# Walking a minibinder along a bacterial ribosomal subunit interface protein

A tryptophan on a β-strand, flanked in sequence by two phenylalanines, was the landmark of this site on the target, a bacterial ribosomal subunit interface protein.

Target sequence: MKLAFWFDRVSTEGDIKRKIAKKLAGLDKYLKHVSSDLREGWVKLSKGERWGYKVKVDLKIPGKDVVAEGRDENLLTAVDQVMNKLQQGLKKKIGKEKAKRR

Starting binder, 92 residues: EELLDIIFSLDNVSYKVDIENPNNAVAAVRVEDVEEAIEAVKKKAKGYDVSVEREGDYTVIVASKDGEKLYIYVGTPDFDVDKVMKEGMKLV

However plausible, all structures and binding effects here were predictions, never measurements. Each step mutated the current lead, meaning the best binder so far.

At the outset, binder Tyr15 and Val17 paired backbone to backbone with target Phe5 and Leu3. The binder's first helix lay against target Lys17 and Arg18, and its third against target Trp6.

## 1. D5W, V17Y, E20H, M89Y

This variant's predicted affinity sank below that of the starting design. No reliable pose emerged. D5W removed the charge that had paired with target Arg18, and a tyrosine might have crowded target Leu3, but no single mutation could be blamed.

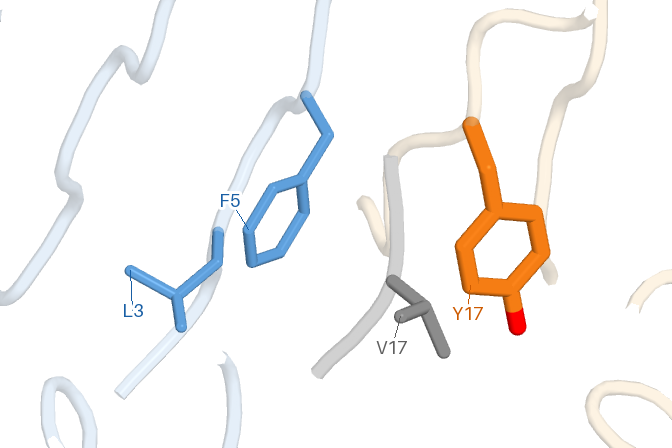
V17Y overlaid on the earlier pose near target Leu3 and Phe5, with the old side chain gray, the new one orange and target residues blue. These views use one predicted model apiece and draw its polar contacts as dashes; the description keeps to bonds found in a majority of the models.

## 2. S14N, Y15M

With S14N and Y15M, the binder was predicted to bind far more readily, and it became the current lead. Binder Asn14 still touched target Trp6 and added a hydrogen bond to the Phe7 backbone. Binder Met15 kept the strand pairing while trading target Phe7 for Lys17.

Binder Asn12 also engaged target Phe7, Ser11 and Thr12, although binder Ile19 and Arg30 lost contacts. Asparagine's longer reach may have helped, but neither mutation was tested alone.

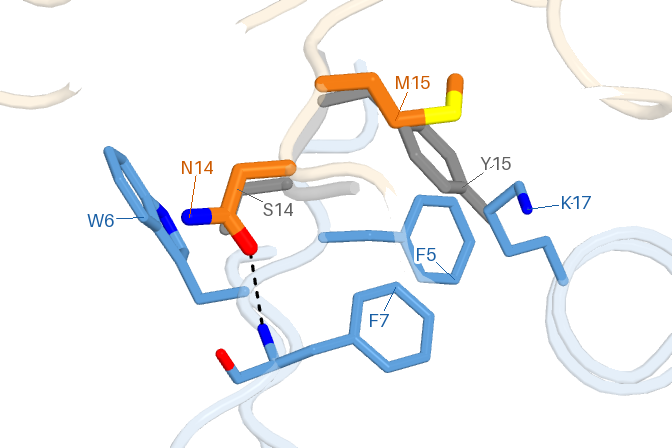
Y15M and S14N beside target Phe5, Trp6, Phe7 and Lys17.

## 3. I19S, V62I

I19S with V62I seemed to hurt predicted binding badly. Binder Ile19 had rested on target Leu3, whereas binder Val62 had no lasting target contact. The variant could not be placed with confidence, leaving the cause unresolved.

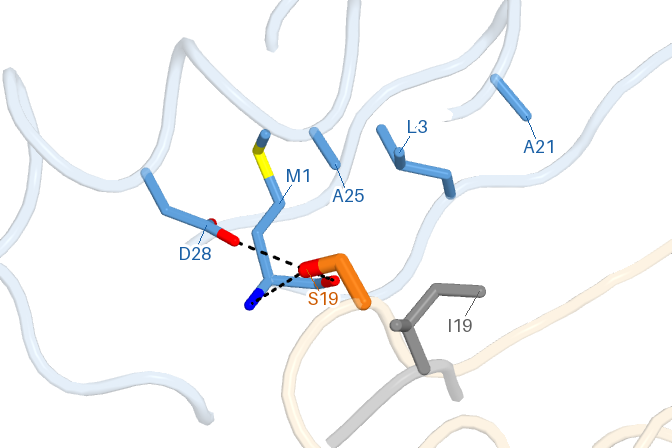
I19S near target Met1, Leu3, Ala25 and Asp28.

## 4. M15F, K16I, V17L, I19S

Once these four mutations were introduced, the modelled interaction strengthened, and all were carried forward. Binder Phe15 lay against target Phe5 and Phe7, and binder Leu17 added side-chain contact with target Leu3, plausibly covering this hydrophobic face better. Binder Ile16 stayed on target Ala4 but gave up lysine's salt bridge to Glu40, and binder Asn12 lost its contacts.

Binder Ser19 hydrogen-bonded to target Asp28 and the Met1 backbone. The same serine had appeared in step 3, a reminder that a losing combination need not condemn each member.

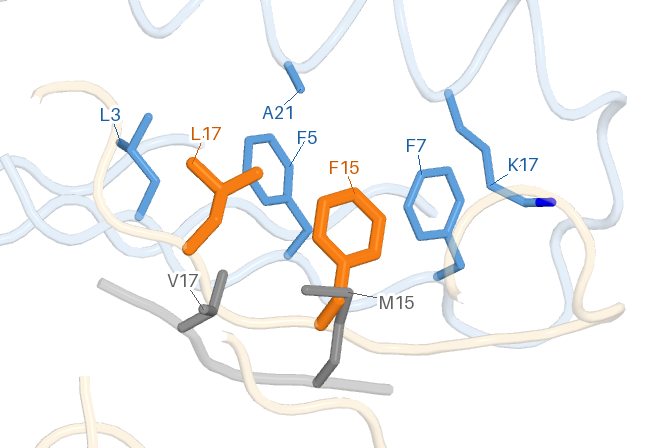
M15F and V17L beside target Leu3, Phe5 and Phe7.

## 5. F15K, V81A

The F15K, V81A variant's computed affinity fell far below the current lead's, with no dependable pose. Putting a charge where a ring had met target Phe5 and Phe7 was probably costly. Binder Val81 had only grazed target Trp6, though its mutation could have contributed.

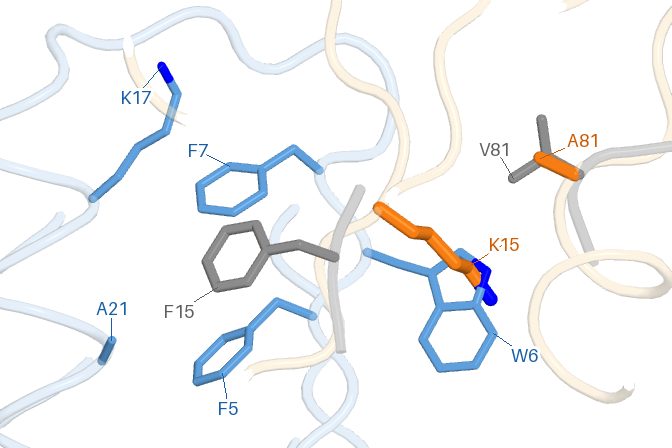
F15K and V81A overlaid on the earlier pose near target Phe5, Trp6 and Phe7.

## 6. F8Y, K86L

Carrying F8Y and K86L, the binder was expected to bind more readily, and it took over as the current lead. Binder Tyr8 retained the contacts with target Lys17 and Arg18, though not Gly14. Binder Leu86 met target Trp42 as lysine had, perhaps suiting the ring as a wholly nonpolar neighbor.

Elsewhere, binder Phe15 gained target Lys17 and binder Leu17 gained target Phe5, while binder Met89 left Trp42. The benefit may therefore have been partly indirect.

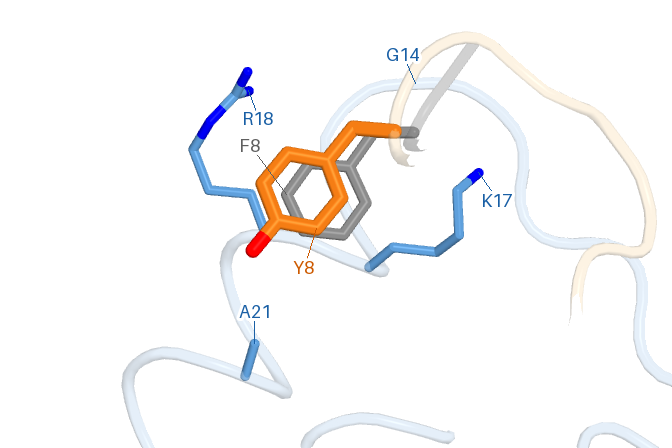
F8Y beside target Gly14, Lys17, Arg18 and Ala21.

## 7. K43E, Y73F

K43E and Y73F seemed not to matter for predicted binding and were not kept. Neither position held a consistent contact with the target, before or after.

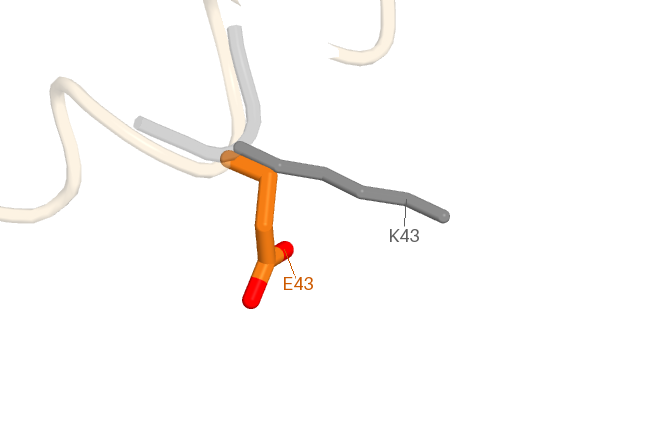
K43E, with no target residue near enough to draw.

## 8. F15Y, L17V

After F15Y and L17V restored two starting residues, the computed interaction weakened. Backbone pairing survived, but binder Tyr15 no longer touched target Lys17, and the shorter binder Val17 lost its packing against target Leu3 and Phe5. Side-chain fit apparently mattered beyond the pairing itself.

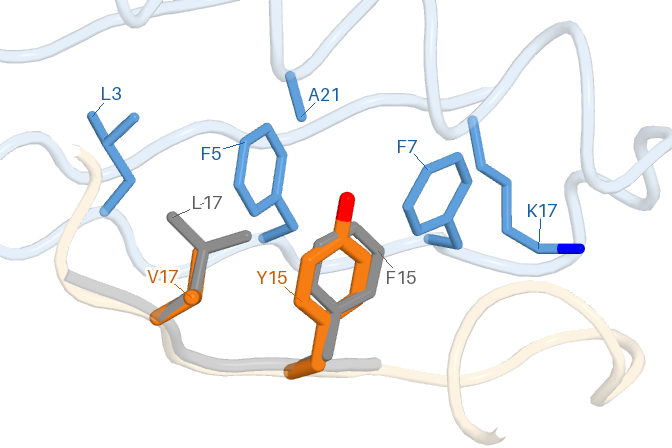
F15Y and L17V beside target Leu3, Phe5, Phe7 and Lys17.

## 9. F15A, L17K

The F15A, L17K variant's predicted affinity dropped far below the current lead's, and its placement was uncertain. Alanine removed the ring that had covered target Phe5 and Phe7, while lysine brought charge to the position facing Leu3. Either could have spoiled the hydrophobic fit.

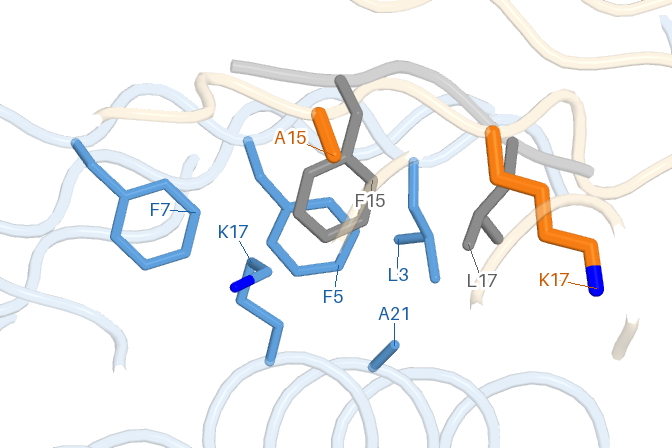
F15A and L17K overlaid on the earlier pose near target Leu3, Phe5 and Phe7.

## 10. Y8M, D18Y, E20D, D82E

With these mutations, the binder was predicted to bind less readily. Its strand slipped by one residue: binder Ile16, Tyr18 and Asp20 now paired with target Phe5, Leu3 and Met1, the former partners of positions 15, 17 and 19. Because strand side chains alternate faces, such a slip can rearrange much of an interface, and it may explain the loss.

Binder Met8 kept tyrosine's contacts, while binder Glu82 touched target Trp6 without aspartate's hydrogen bond.

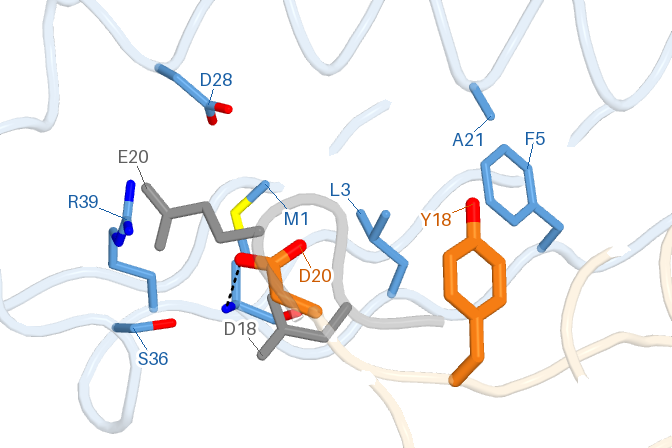
E20D and D18Y near target Met1, Leu3, Phe5, Asp28 and Arg39.

## 11. F15Y, S19T, S51D, I61L

This set seemed to hurt modelled binding. Binder Thr19 preserved serine's bonds and added contact with target Leu3, while positions 51 and 61 had no stable target partners. Binder Tyr15 and Val13 both lost target Lys17. The echo of step 8 cast suspicion on tyrosine's extra hydroxyl, without isolating it.

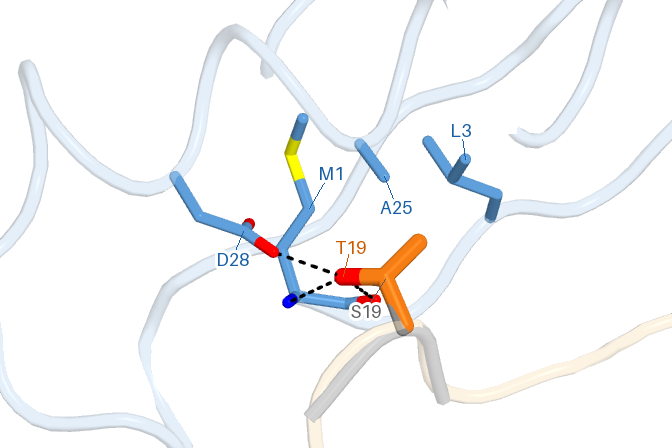
S19T beside target Met1, Leu3, Ala25 and Asp28.

## 12. I7T, L10F, D18I, M89F

Once these mutations were in place, the predicted interaction weakened sharply. Binder Leu10 had hydrogen-bonded through its backbone to target Lys17, and binder Met89 had lain against target Lys2 and Glu40; the other two positions were peripheral. Rigid rings may have fitted poorly, but there was no trustworthy pose to check.

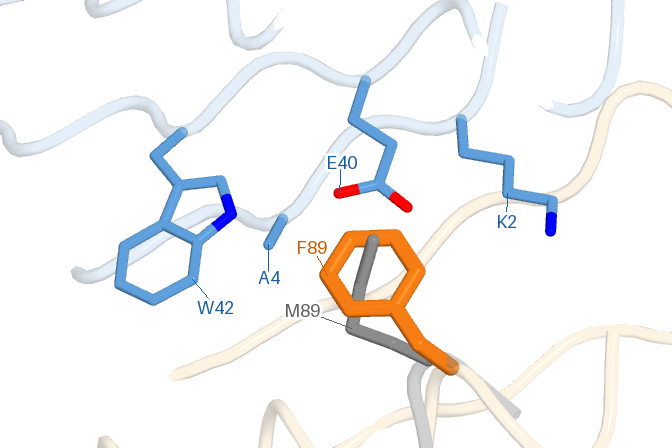
M89F near target Lys2, Ala4, Glu40 and Trp42.

## 13. N12V, N14F, F15I, M85N

This variant's expected affinity sank below the current lead's. Binder Phe14 could not make asparagine's hydrogen bond to the target Phe7 backbone, and binder Ile15 lost target Lys17. Binder Asn85 stayed on target Trp6, but binder Asp82 lost its bond to that ring. New packing of binder Val12 against target Phe7 and Lys17 apparently did not compensate.

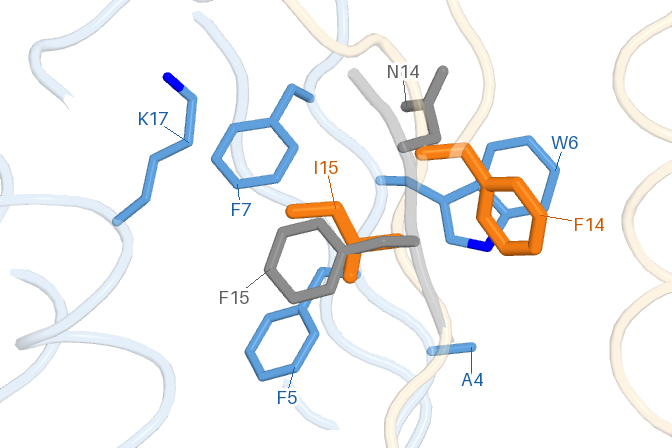
F15I and N14F beside target Phe5, Trp6, Phe7 and Lys17.

## 14. N14Y, E20V

Bearing N14Y and E20V, the binder was computed to bind far less readily. Binder Tyr14 hydrogen-bonded to target Trp6 instead of the Phe7 backbone, while binder Asp82 and Met85 lost their Trp6 contacts. Binder Val20 removed a like-charge pairing with target Asp28, but also the salt bridge to Arg39. Losses at both ends of the strand probably outweighed that relief.

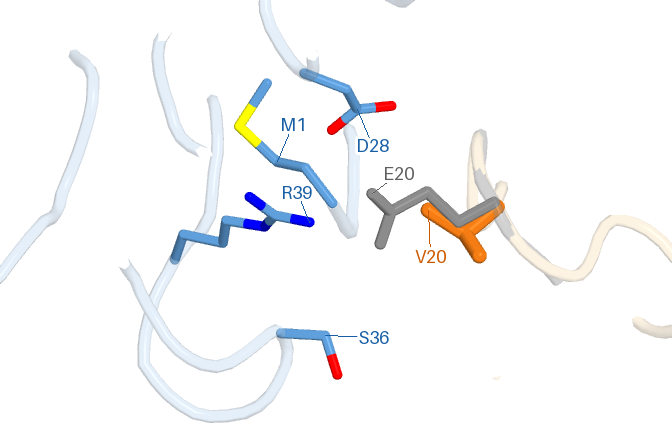
E20V near target Met1, Asp28, Ser36 and Arg39.

## 15. L10P, I16V

L10P with I16V appeared very harmful to predicted binding. Target Lys17 lost its hydrogen bonds to the binder backbone at positions 8 and 10, along with its contact with binder Val13. Binder Val16 still met target Ala4, so reshaping of the loop by the constrained proline was the likelier cause.

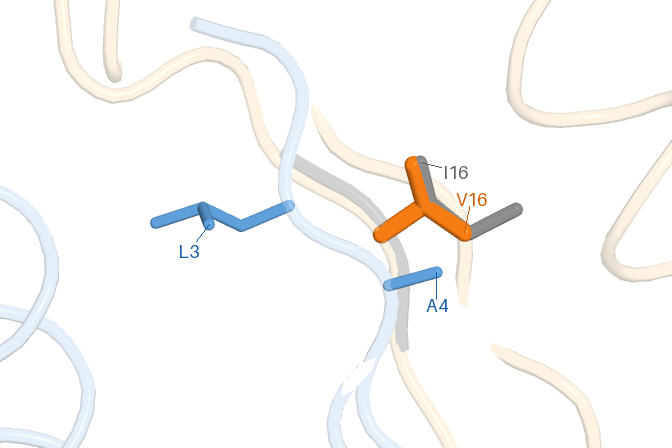
I16V beside target Leu3 and Ala4.

## 16. L10F, D18P

When L10F and D18P were introduced, the modelled interaction weakened greatly, and the binder adopted a different pose. Binder Phe10 had no lasting target contact, and the backbone of binder Pro18 now bonded to target Lys17. Proline lacks an amide hydrogen and may have disrupted the strand, although L10F had also featured in the large loss at step 12.

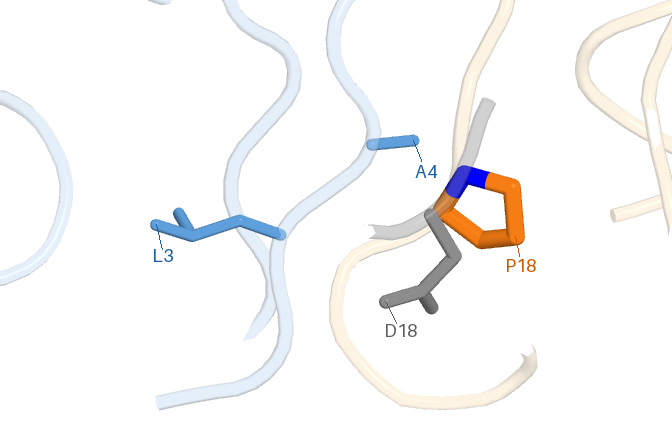
D18P near target Leu3 and Ala4, with the old binder overlaid on the new pose.

## What the target wanted from a binder

The overall best design came from step 6 and carried F8Y, S14N, Y15F, K16I, V17L, I19S and K86L. Its predicted binding was far better than the starting design's, with a confidently modelled interface.

Final sequence: EELLDIIYSLDNVNFILDSENPNNAVAAVRVEDVEEAIEAVKKKAKGYDVSVEREGDYTVIVASKDGEKLYIYVGTPDFDVDKVMLEGMKLV

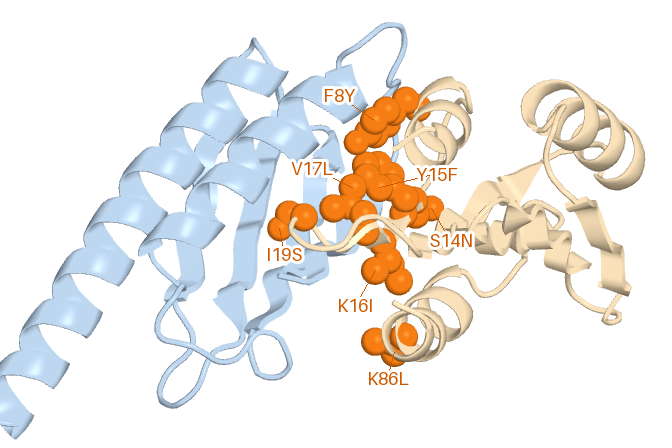
The final complex, with the target pale blue, the binder pale orange and side chains changed from the start as orange spheres.

The predictions favored a binder paired through positions 15, 17 and 19 with the backbone of target Phe5, Leu3 and Met1. Binder Phe15 and Leu17 supplied hydrophobic cover for target Leu3, Phe5 and Phe7, with binder Ile16 on target Ala4. Small polar side chains secured the ends: binder Asn14 at the target Phe7 backbone, and binder Ser19 at target Met1 and Asp28.

Around that strand, the favored design set acidic Asp5 and Glu20 against target Arg18 and Arg39, and Tyr8 and the following loop against target Lys17. Its third helix offered Asp82 and Met85 to target Trp6, Leu86 to Trp42, and Met89 to Lys2 and Glu40.

The predictions disfavored combinations with lysine at binder position 15 or 17, replacement of Phe15, aromatic rings at 10 or 14, proline at 10 or 18, or a slipped strand. Since mutations always came in groups, each single-residue preference remained an inference.